The target is a LOB domain-containing protein from Mesangiospermae.

Target sequence: MANPTRCAGCRYLRRRCPEDCVLAPYFLSSNPERFICVHRIFGASNVSRMLMQLPVVHRAAAADCMSYEAANRVRDPVYGCTGIIYQLQQQIAMLERELAKAQGEIAFYNAQQQEMNRDQDQGESSLFNASQQQPFHLDQQLLLHYYQLNLNP

Starting minibinder: MKEEREEIKKILKGAKFAADNYKNIKDTEIGKIYLMIYKFELKNNLEKVPDDDKELKKEVKDLIKEIESLL

This is the structural model for those sequences.
Amino acid sequence: MANPTRCAGCRYLRRRCPEDCVLAPYFLSSNPERFICVHRIFGASNVSRMLMQLPVVHRAAAADCMSYEAANRVRDPVYGCTGIIYQLQQQIAMLERELAKAQGEIAFYNAQQQEMNRDQDQGESSLFNASQQQPFHLDQQLLLHYYQLNLNP
Amino acid sequence: MKEEREEIKKILKGAKFAADNYKNIKDTEIGKIYLMIYKFELKNNLEKVPDDDKELKKEVKDLIKEIESLL
């Protein structure tokens, strides 16, 4: 017995949609563009064969992966989704490196501030402690703060 | 024929890139499914390689084996 509403695949291919159609659960007629992309890149017969070779539990995820890959191959025919994943991974690595650098600068600033507080408690301080270890603008800000504390009555 | 050969070379290039970067995706169900999609594509296209193009046939077979070793 045929499906009462043909799936997107059988509708596009202008064929009868059998009750056991392997495409029907994953390529609903409500979203014809999903099937068109997959057919264009992989071919309907290849998609059917791949899904039939997979356990039923994995077929939905595989259809989603093929649909996503097909859409990305329109934009990048050679590398598809893997090319995008690679670019994003490079971006994440760069941001992690920048974060680590910023965290290190904050830690250094906090340690230098602690040294200035100890030196001021002893009634003496050294400009050298403030000036040697920080980015240019942080060193200037710390030195200015230190001088303001000592000059204001 | 010439167009089929060029299409197979594109599939080889994309699948090789995915296999080389598998360590970045290997621990996800999605990553394994992508590698299985590439393996299936290579196997399907192996049937299309002319019997006299032994070099291309070997390239496709070698990459299939490489992907299988990752799965």

All structures here are computed, so read every effect on binding as a prediction rather than a measurement.

Could Y34F/Y38F give the binder a tighter hold on the target? In the starting design, our first template, helix 2 sets Y34 against target C65, E69 and C81, while binder Y38 hydrogen-bonds to target E69.

Prediction: Yes, a tighter hold. F34 touches target C65, C81 and I85, and F38 rests against target E69 without the hydrogen bond. Binder N21 also reaches target Y86. Shedding a hydroxyl may suit the largely nonpolar surroundings of position 34, though neither mutation is tested alone. This mutant becomes the template.

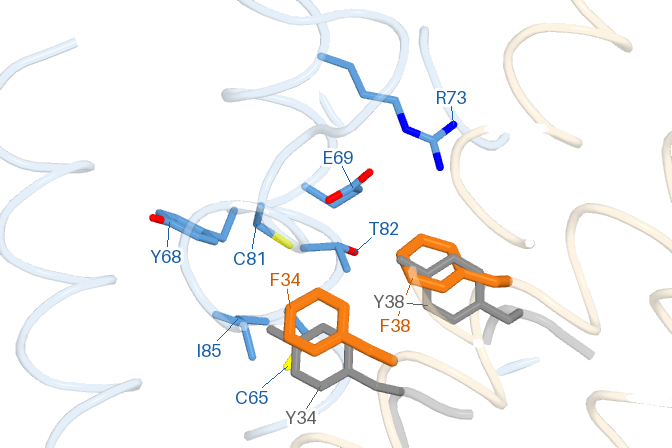
Y34F/Y38F, with old side chains in gray, new ones in orange and target residues, including C65, E69, C81 and I85, in blue. Throughout, dashed lines are the polar contacts of just the one model drawn; the text counts only contacts that most of the models share.

How would you describe the impact of I25R/F40R/E41Q on binding? Binder I25, in helix 1, grazes target Q89. In helix 2, F40 lies across target N46, R49 and M50, while E41 touches target F42 and forms a salt bridge with R73.

Prediction: Strongly negative, most likely. No reliable binding pose emerges. Placing arginine near target R49 while neutralizing the partner of R73 plausibly spoils the charge match.

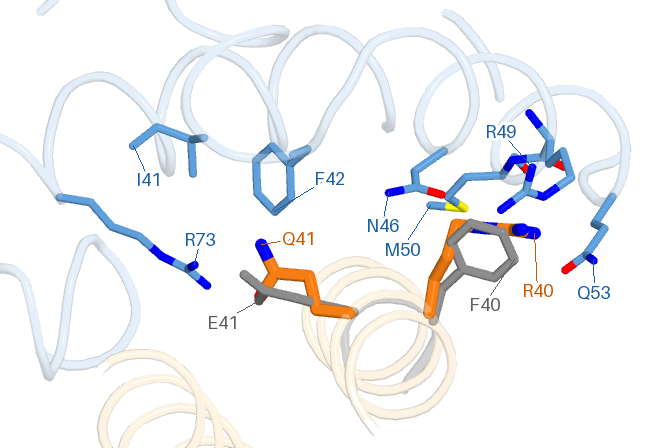
F40R/E41Q laid onto the template's pose, near target F42, N46, R49, M50 and R73.

Is binding preserved in the F34V/M36Y/I37F mutant? Along binder helix 2, F34 meets target C65, C81 and I85, M36 meets target L54, and I37 nestles among target F42, M50, C65 and M66.

Prediction: No, it's greatly reduced. The binder cannot be placed with confidence. A ring may crowd the space around position 37, while valine may leave a gap at 34.

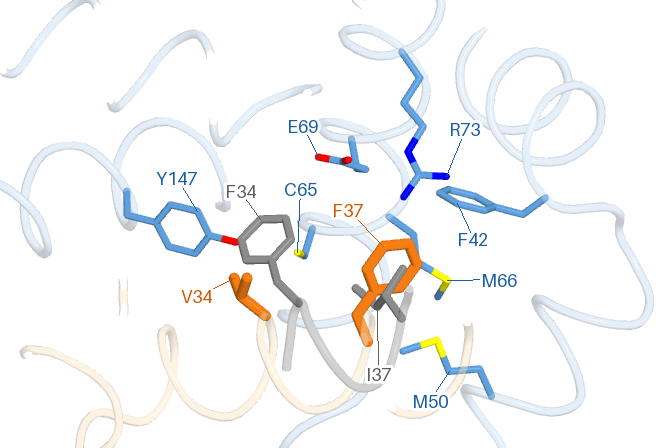
F34V/I37F with target F42, M50, C65 and M66.

How does I25L/F34I/F40D alter the way the binder recognizes the target? Binder I25 only brushes target Q89, whereas F34 and F40 cover the patches around target C65 and M50, respectively.

Prediction: Recognition worsens sharply. With no convincing complex to inspect, the cause is uncertain, but two aromatic rings are gone and aspartate is a poor partner for methionine.

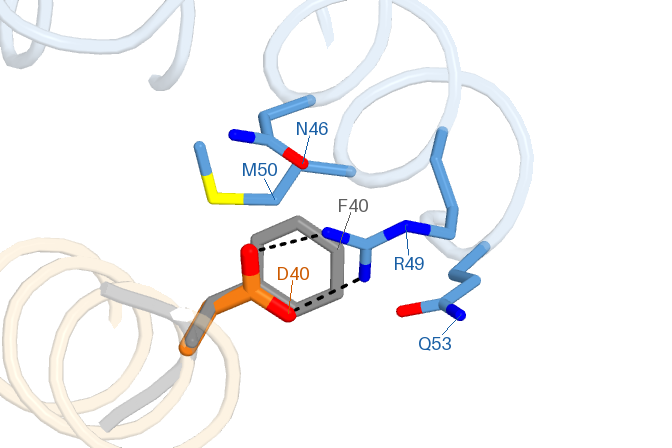
F40D with target N46, R49, M50 and Q53.

Could I30T/F40M/E41H tighten the binder's grip? In helix 2, I30 touches target C65, F40 spans target N46, R49 and M50, and E41 pairs with target R73.

Prediction: No, a much looser grip. T30 has no lasting contact, M40 trades target R49 for F42, and H41 touches target F42 but forms no salt bridge. Binder I37 also loses target M50. The damage could come from both packing and charge.

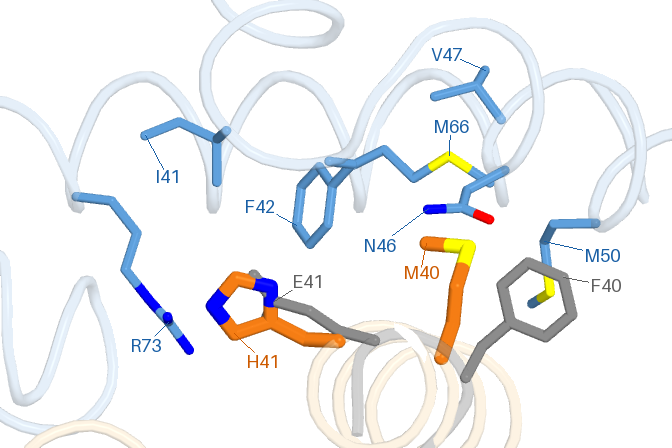
F40M/E41H with target F42, N46, M50 and R73.

What impact does I30F/E41D have on binding? The template's I30 leans on target C65, and its E41 contacts target F42 and R73.

Prediction: Negative, most likely. D41 keeps both partners, salt bridge included, but F30 meets target L144 instead of C65. Binder I37 loses target M50, and binder N44 loses its hydrogen bond to target N46. Keeping the charge apparently isn't enough when the surrounding fit shifts.

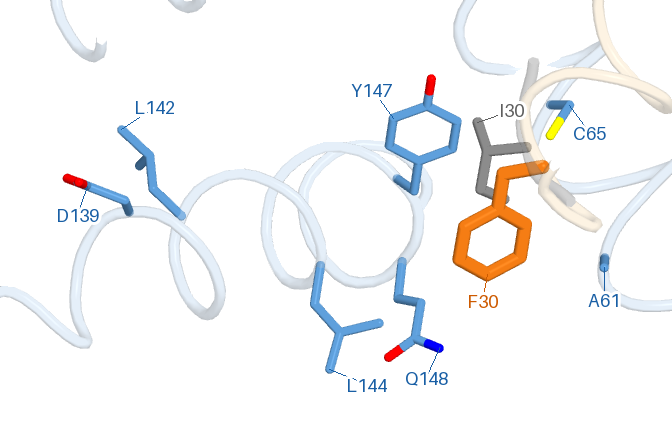
I30F with target A61, C65, L144 and Y147.

Does the K13V/I33V mutant preserve binding? Binder K13, in helix 1, touches target V78, while I33, in helix 2, sits against target A61, A62 and C65.

Prediction: Yes, essentially preserved. V33 keeps the same partners, suggesting that a smaller branched side chain suffices. V13 adds target Y79, and binder N21 shifts from target Y86 to T82. With no clear gain, the template stays.

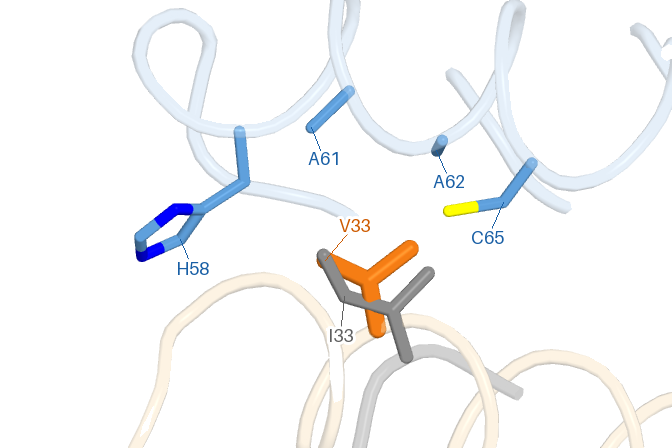
I33V with target H58, A61, A62 and C65.

How does N21V/N24K/F38Y change recognition of the target? In binder helix 1, N21 touches target Y86 and N24 has no regular partner. In helix 2, F38 rests against target E69.

Prediction: Recognition improves greatly. V21 settles against target T82 and I85, neighboring binder Y22 gains a hydrogen bond to T82, and Y38 recovers its bond to target E69. K24 makes no steady contact. Better nonpolar packing and the hydrogen bonds may both contribute. All three mutations enter the template.

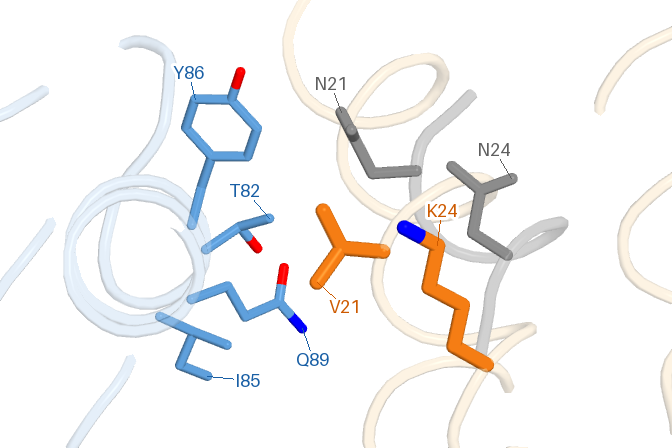
N21V/N24K with target T82, I85, Y86 and Q89.

Could G14D/N44F strengthen the hold on the target? Binder G14, in helix 1, skims target V78 and Y79, while N44, in helix 2, hydrogen-bonds to target N46.

Prediction: No, a far weaker hold. D14 finds no stable partner, and F44 lies against target N46 and R49 without the hydrogen bond. Binder E47 gains a salt bridge to target R49, but binder K13 loses target V78 and Y22 loses its bond to target T82. Aspartate may disturb the seating of helix 1.

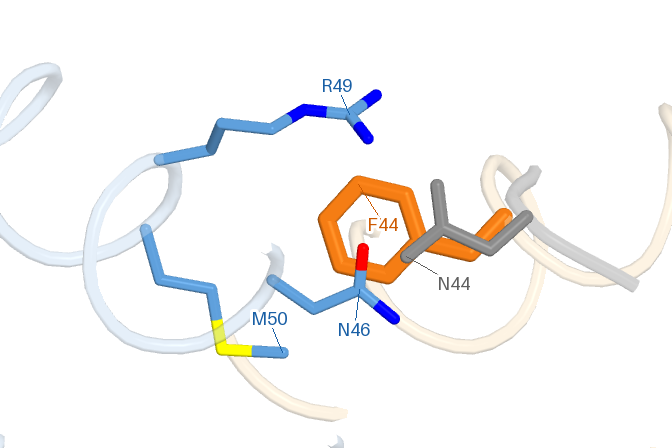
N44F with target N46, R49 and M50.

How would you rate the effect of Y22H/M36V/Y38E on binding? Binder Y22 hydrogen-bonds to target T82 and touches I85. Binder M36 meets target L54, and Y38 bonds to target E69.

Prediction: Negative, most likely. H22 retains only target I85, and V36 just grazes target M50. E38 forms a salt bridge with target R73 but sits near the negative E69, so repulsion and lost hydrogen bonds probably outweigh the gain.

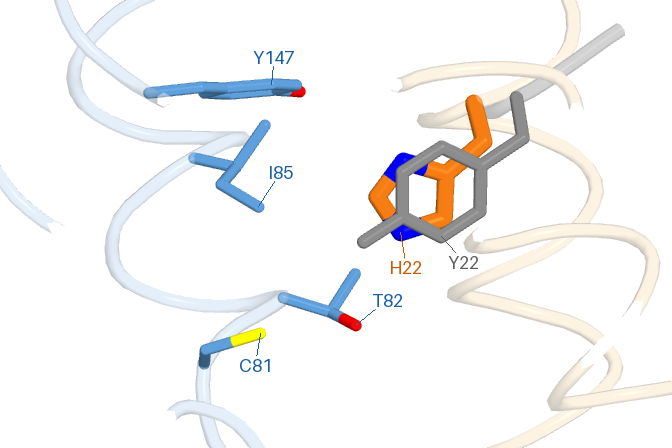
Y22H with target C81, T82 and I85.

Is binding maintained with F40W/E41N? Binder F40 covers target N46, R49 and M50, beside the salt bridge from binder E41 to target R73.

Prediction: No, it's much reduced. W40 exchanges target R49 for F42, and N41 scarcely reaches target F42 and R73. The missing salt bridge is a likely cause, though the larger ring may share the blame.

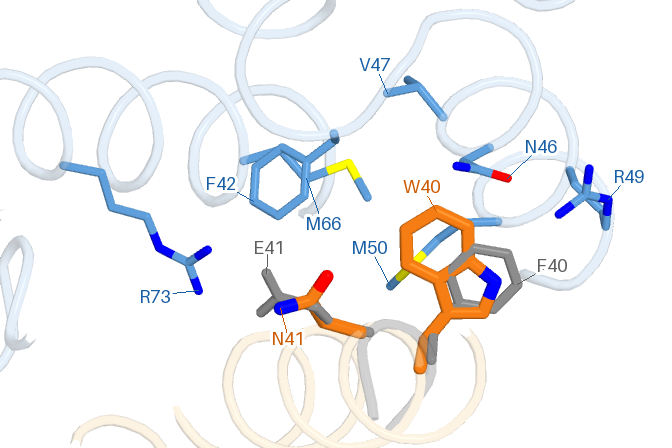
F40W/E41N with target F42, N46, R49, M50 and R73.

What does G14L/Y22V/Y38N do to recognition? Binder G14 lightly touches target V78 and Y79, while the two tyrosines hydrogen-bond to target T82 and E69.

Prediction: Recognition becomes far worse. No dependable pose is found. Leucine may need room that glycine doesn't, and the shorter replacements probably cannot reach as the tyrosines do.

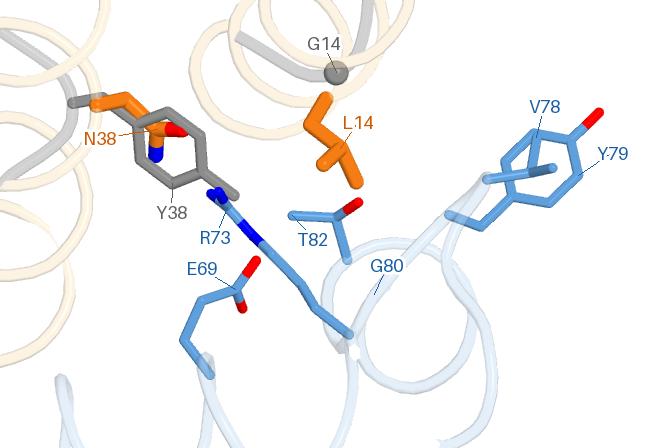
G14L/Y38N with target E69, R73, V78 and Y79.

Could G14M/E41K make the binder hold on more firmly? Its G14 lies close to target V78 and Y79, and its E41 pairs with target R73.

Prediction: No, far less firmly. The model settles on no trustworthy arrangement. Lysine would face a like charge in target R73, and methionine could push helix 1 away.

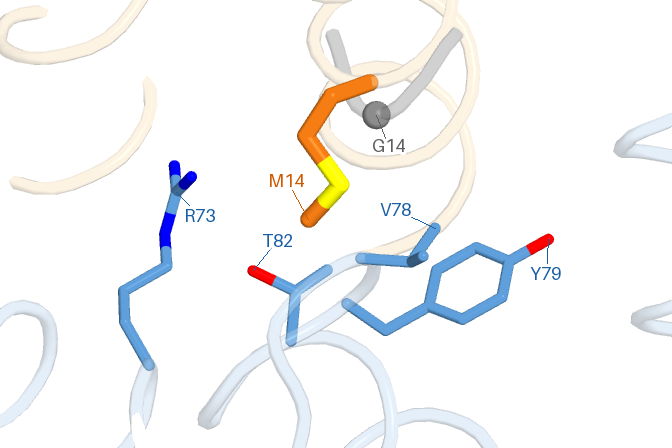
G14M with target R73, V78, Y79 and T82.

What is the likely impact of K32F/M36V? In binder helix 2, K32 has no consistent target contact, and M36 touches target L54.

Prediction: Positive, most likely. F32 gains a contact with target H58, while V36 keeps L54 as its partner. The new ring contact is an appealing explanation, since M36V also appears in an earlier losing mutant, but neither change is isolated. Both join the template.

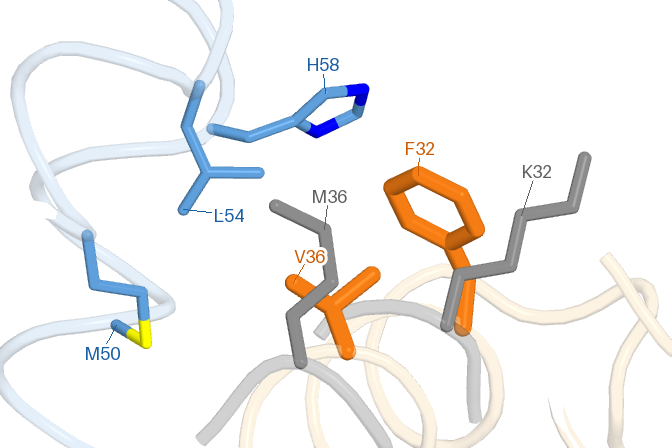
K32F/M36V with target M50, L54 and H58.

Is binding preserved in the K13Y/K24R mutant? On binder helix 1, K13 rests on target V78, and K24 brushes target Q89.

Prediction: No, it's sharply reduced. Y13 moves to target T82, and R24 forms a salt bridge with target E96. Meanwhile, binder V21 loses target T82 and Y86, along with a backbone hydrogen bond to Q89. The new contacts seem to come at the cost of displacing helix 1.

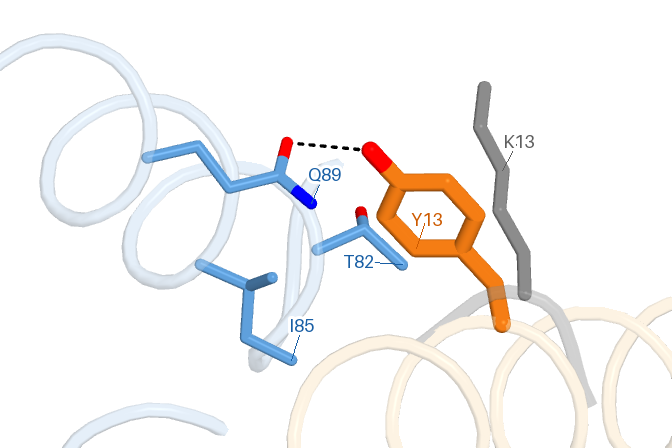
K13Y with target T82, I85 and Q89, the old binder laid onto the new pose.

How does F17L/F40Y/E41K affect recognition? Binder F17, in helix 1, lies among target Y79, T82 and Y86. Binder F40 covers the patch around target M50, and E41 pairs with target R73.

Prediction: Recognition worsens greatly. No credible pose remains. Charge reversal at 41 is again a suspect, although either aromatic substitution could contribute.

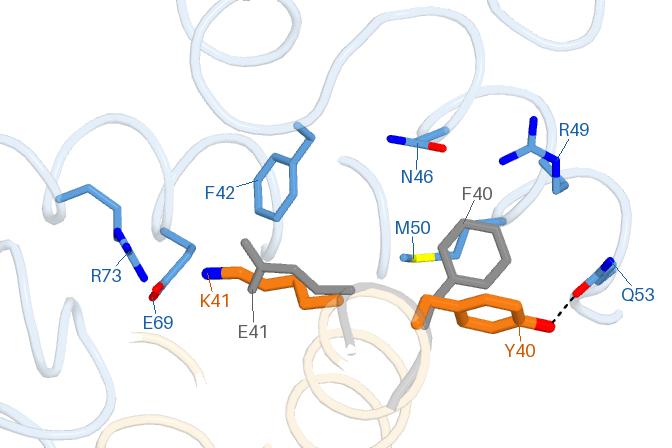
F40Y/E41K with target F42, N46, R49, M50 and R73.

Could V21T/F40L give a tighter hold? Binder V21 touches target T82 and Y86 and has a backbone hydrogen bond with Q89. Binder F40 spans target N46, R49 and M50.

Prediction: No, a much looser hold. T21 adds target I85 but loses the backbone bond. L40 touches only target M50 and Q53, though binder N44 gains a hydrogen bond to target R49. Added polarity at 21 and the missing ring at 40 are both plausible causes.

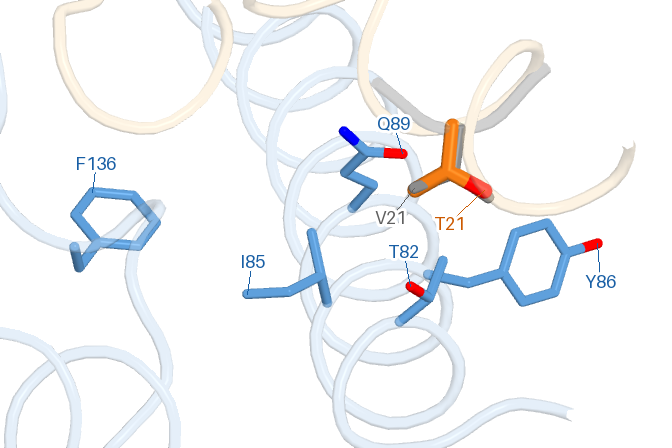
V21T with target T82, I85, Y86 and Q89.

The best design overall carries N21V/N24K/K32F/Y34F/M36V and is predicted to bind far better than the starting binder, with a confidently modeled interface.

Final sequence: MKEEREEIKKILKGAKFAADVYKKIKDTEIGFIFLVIYKFELKNNLEKVPDDDKELKKEVKDLIKEIESLL

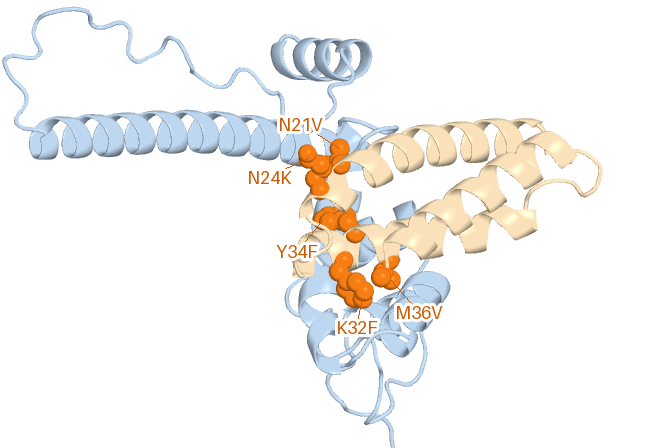
The final complex, with the target in pale blue, the binder in pale orange and side chains that differ from the start as orange spheres.

For this target, the predictions favor a nonpolar face on binder helix 2: F32 against target H58, I33 or valine against target A61 and A62, F34 against target C65 and C81, V36 against target L54, and I37 and F40 around target M50. Polar partners complete that face, with binder Y38, E41 and N44 pairing with target E69, R73 and N46, respectively. On helix 1, they favor a tiny G14, with aromatic F17, compact nonpolar V21 and hydrogen-bonding Y22 gathered around target T82.

The predictions argue against enlarging binder G14, replacing F40, removing the negative charge at 41 or placing an acid beside target E69. Each of these changes comes bundled with other mutations, so the individual costs are inferred. They also warn against accepting a new salt bridge at the expense of existing packing and hydrogen bonds.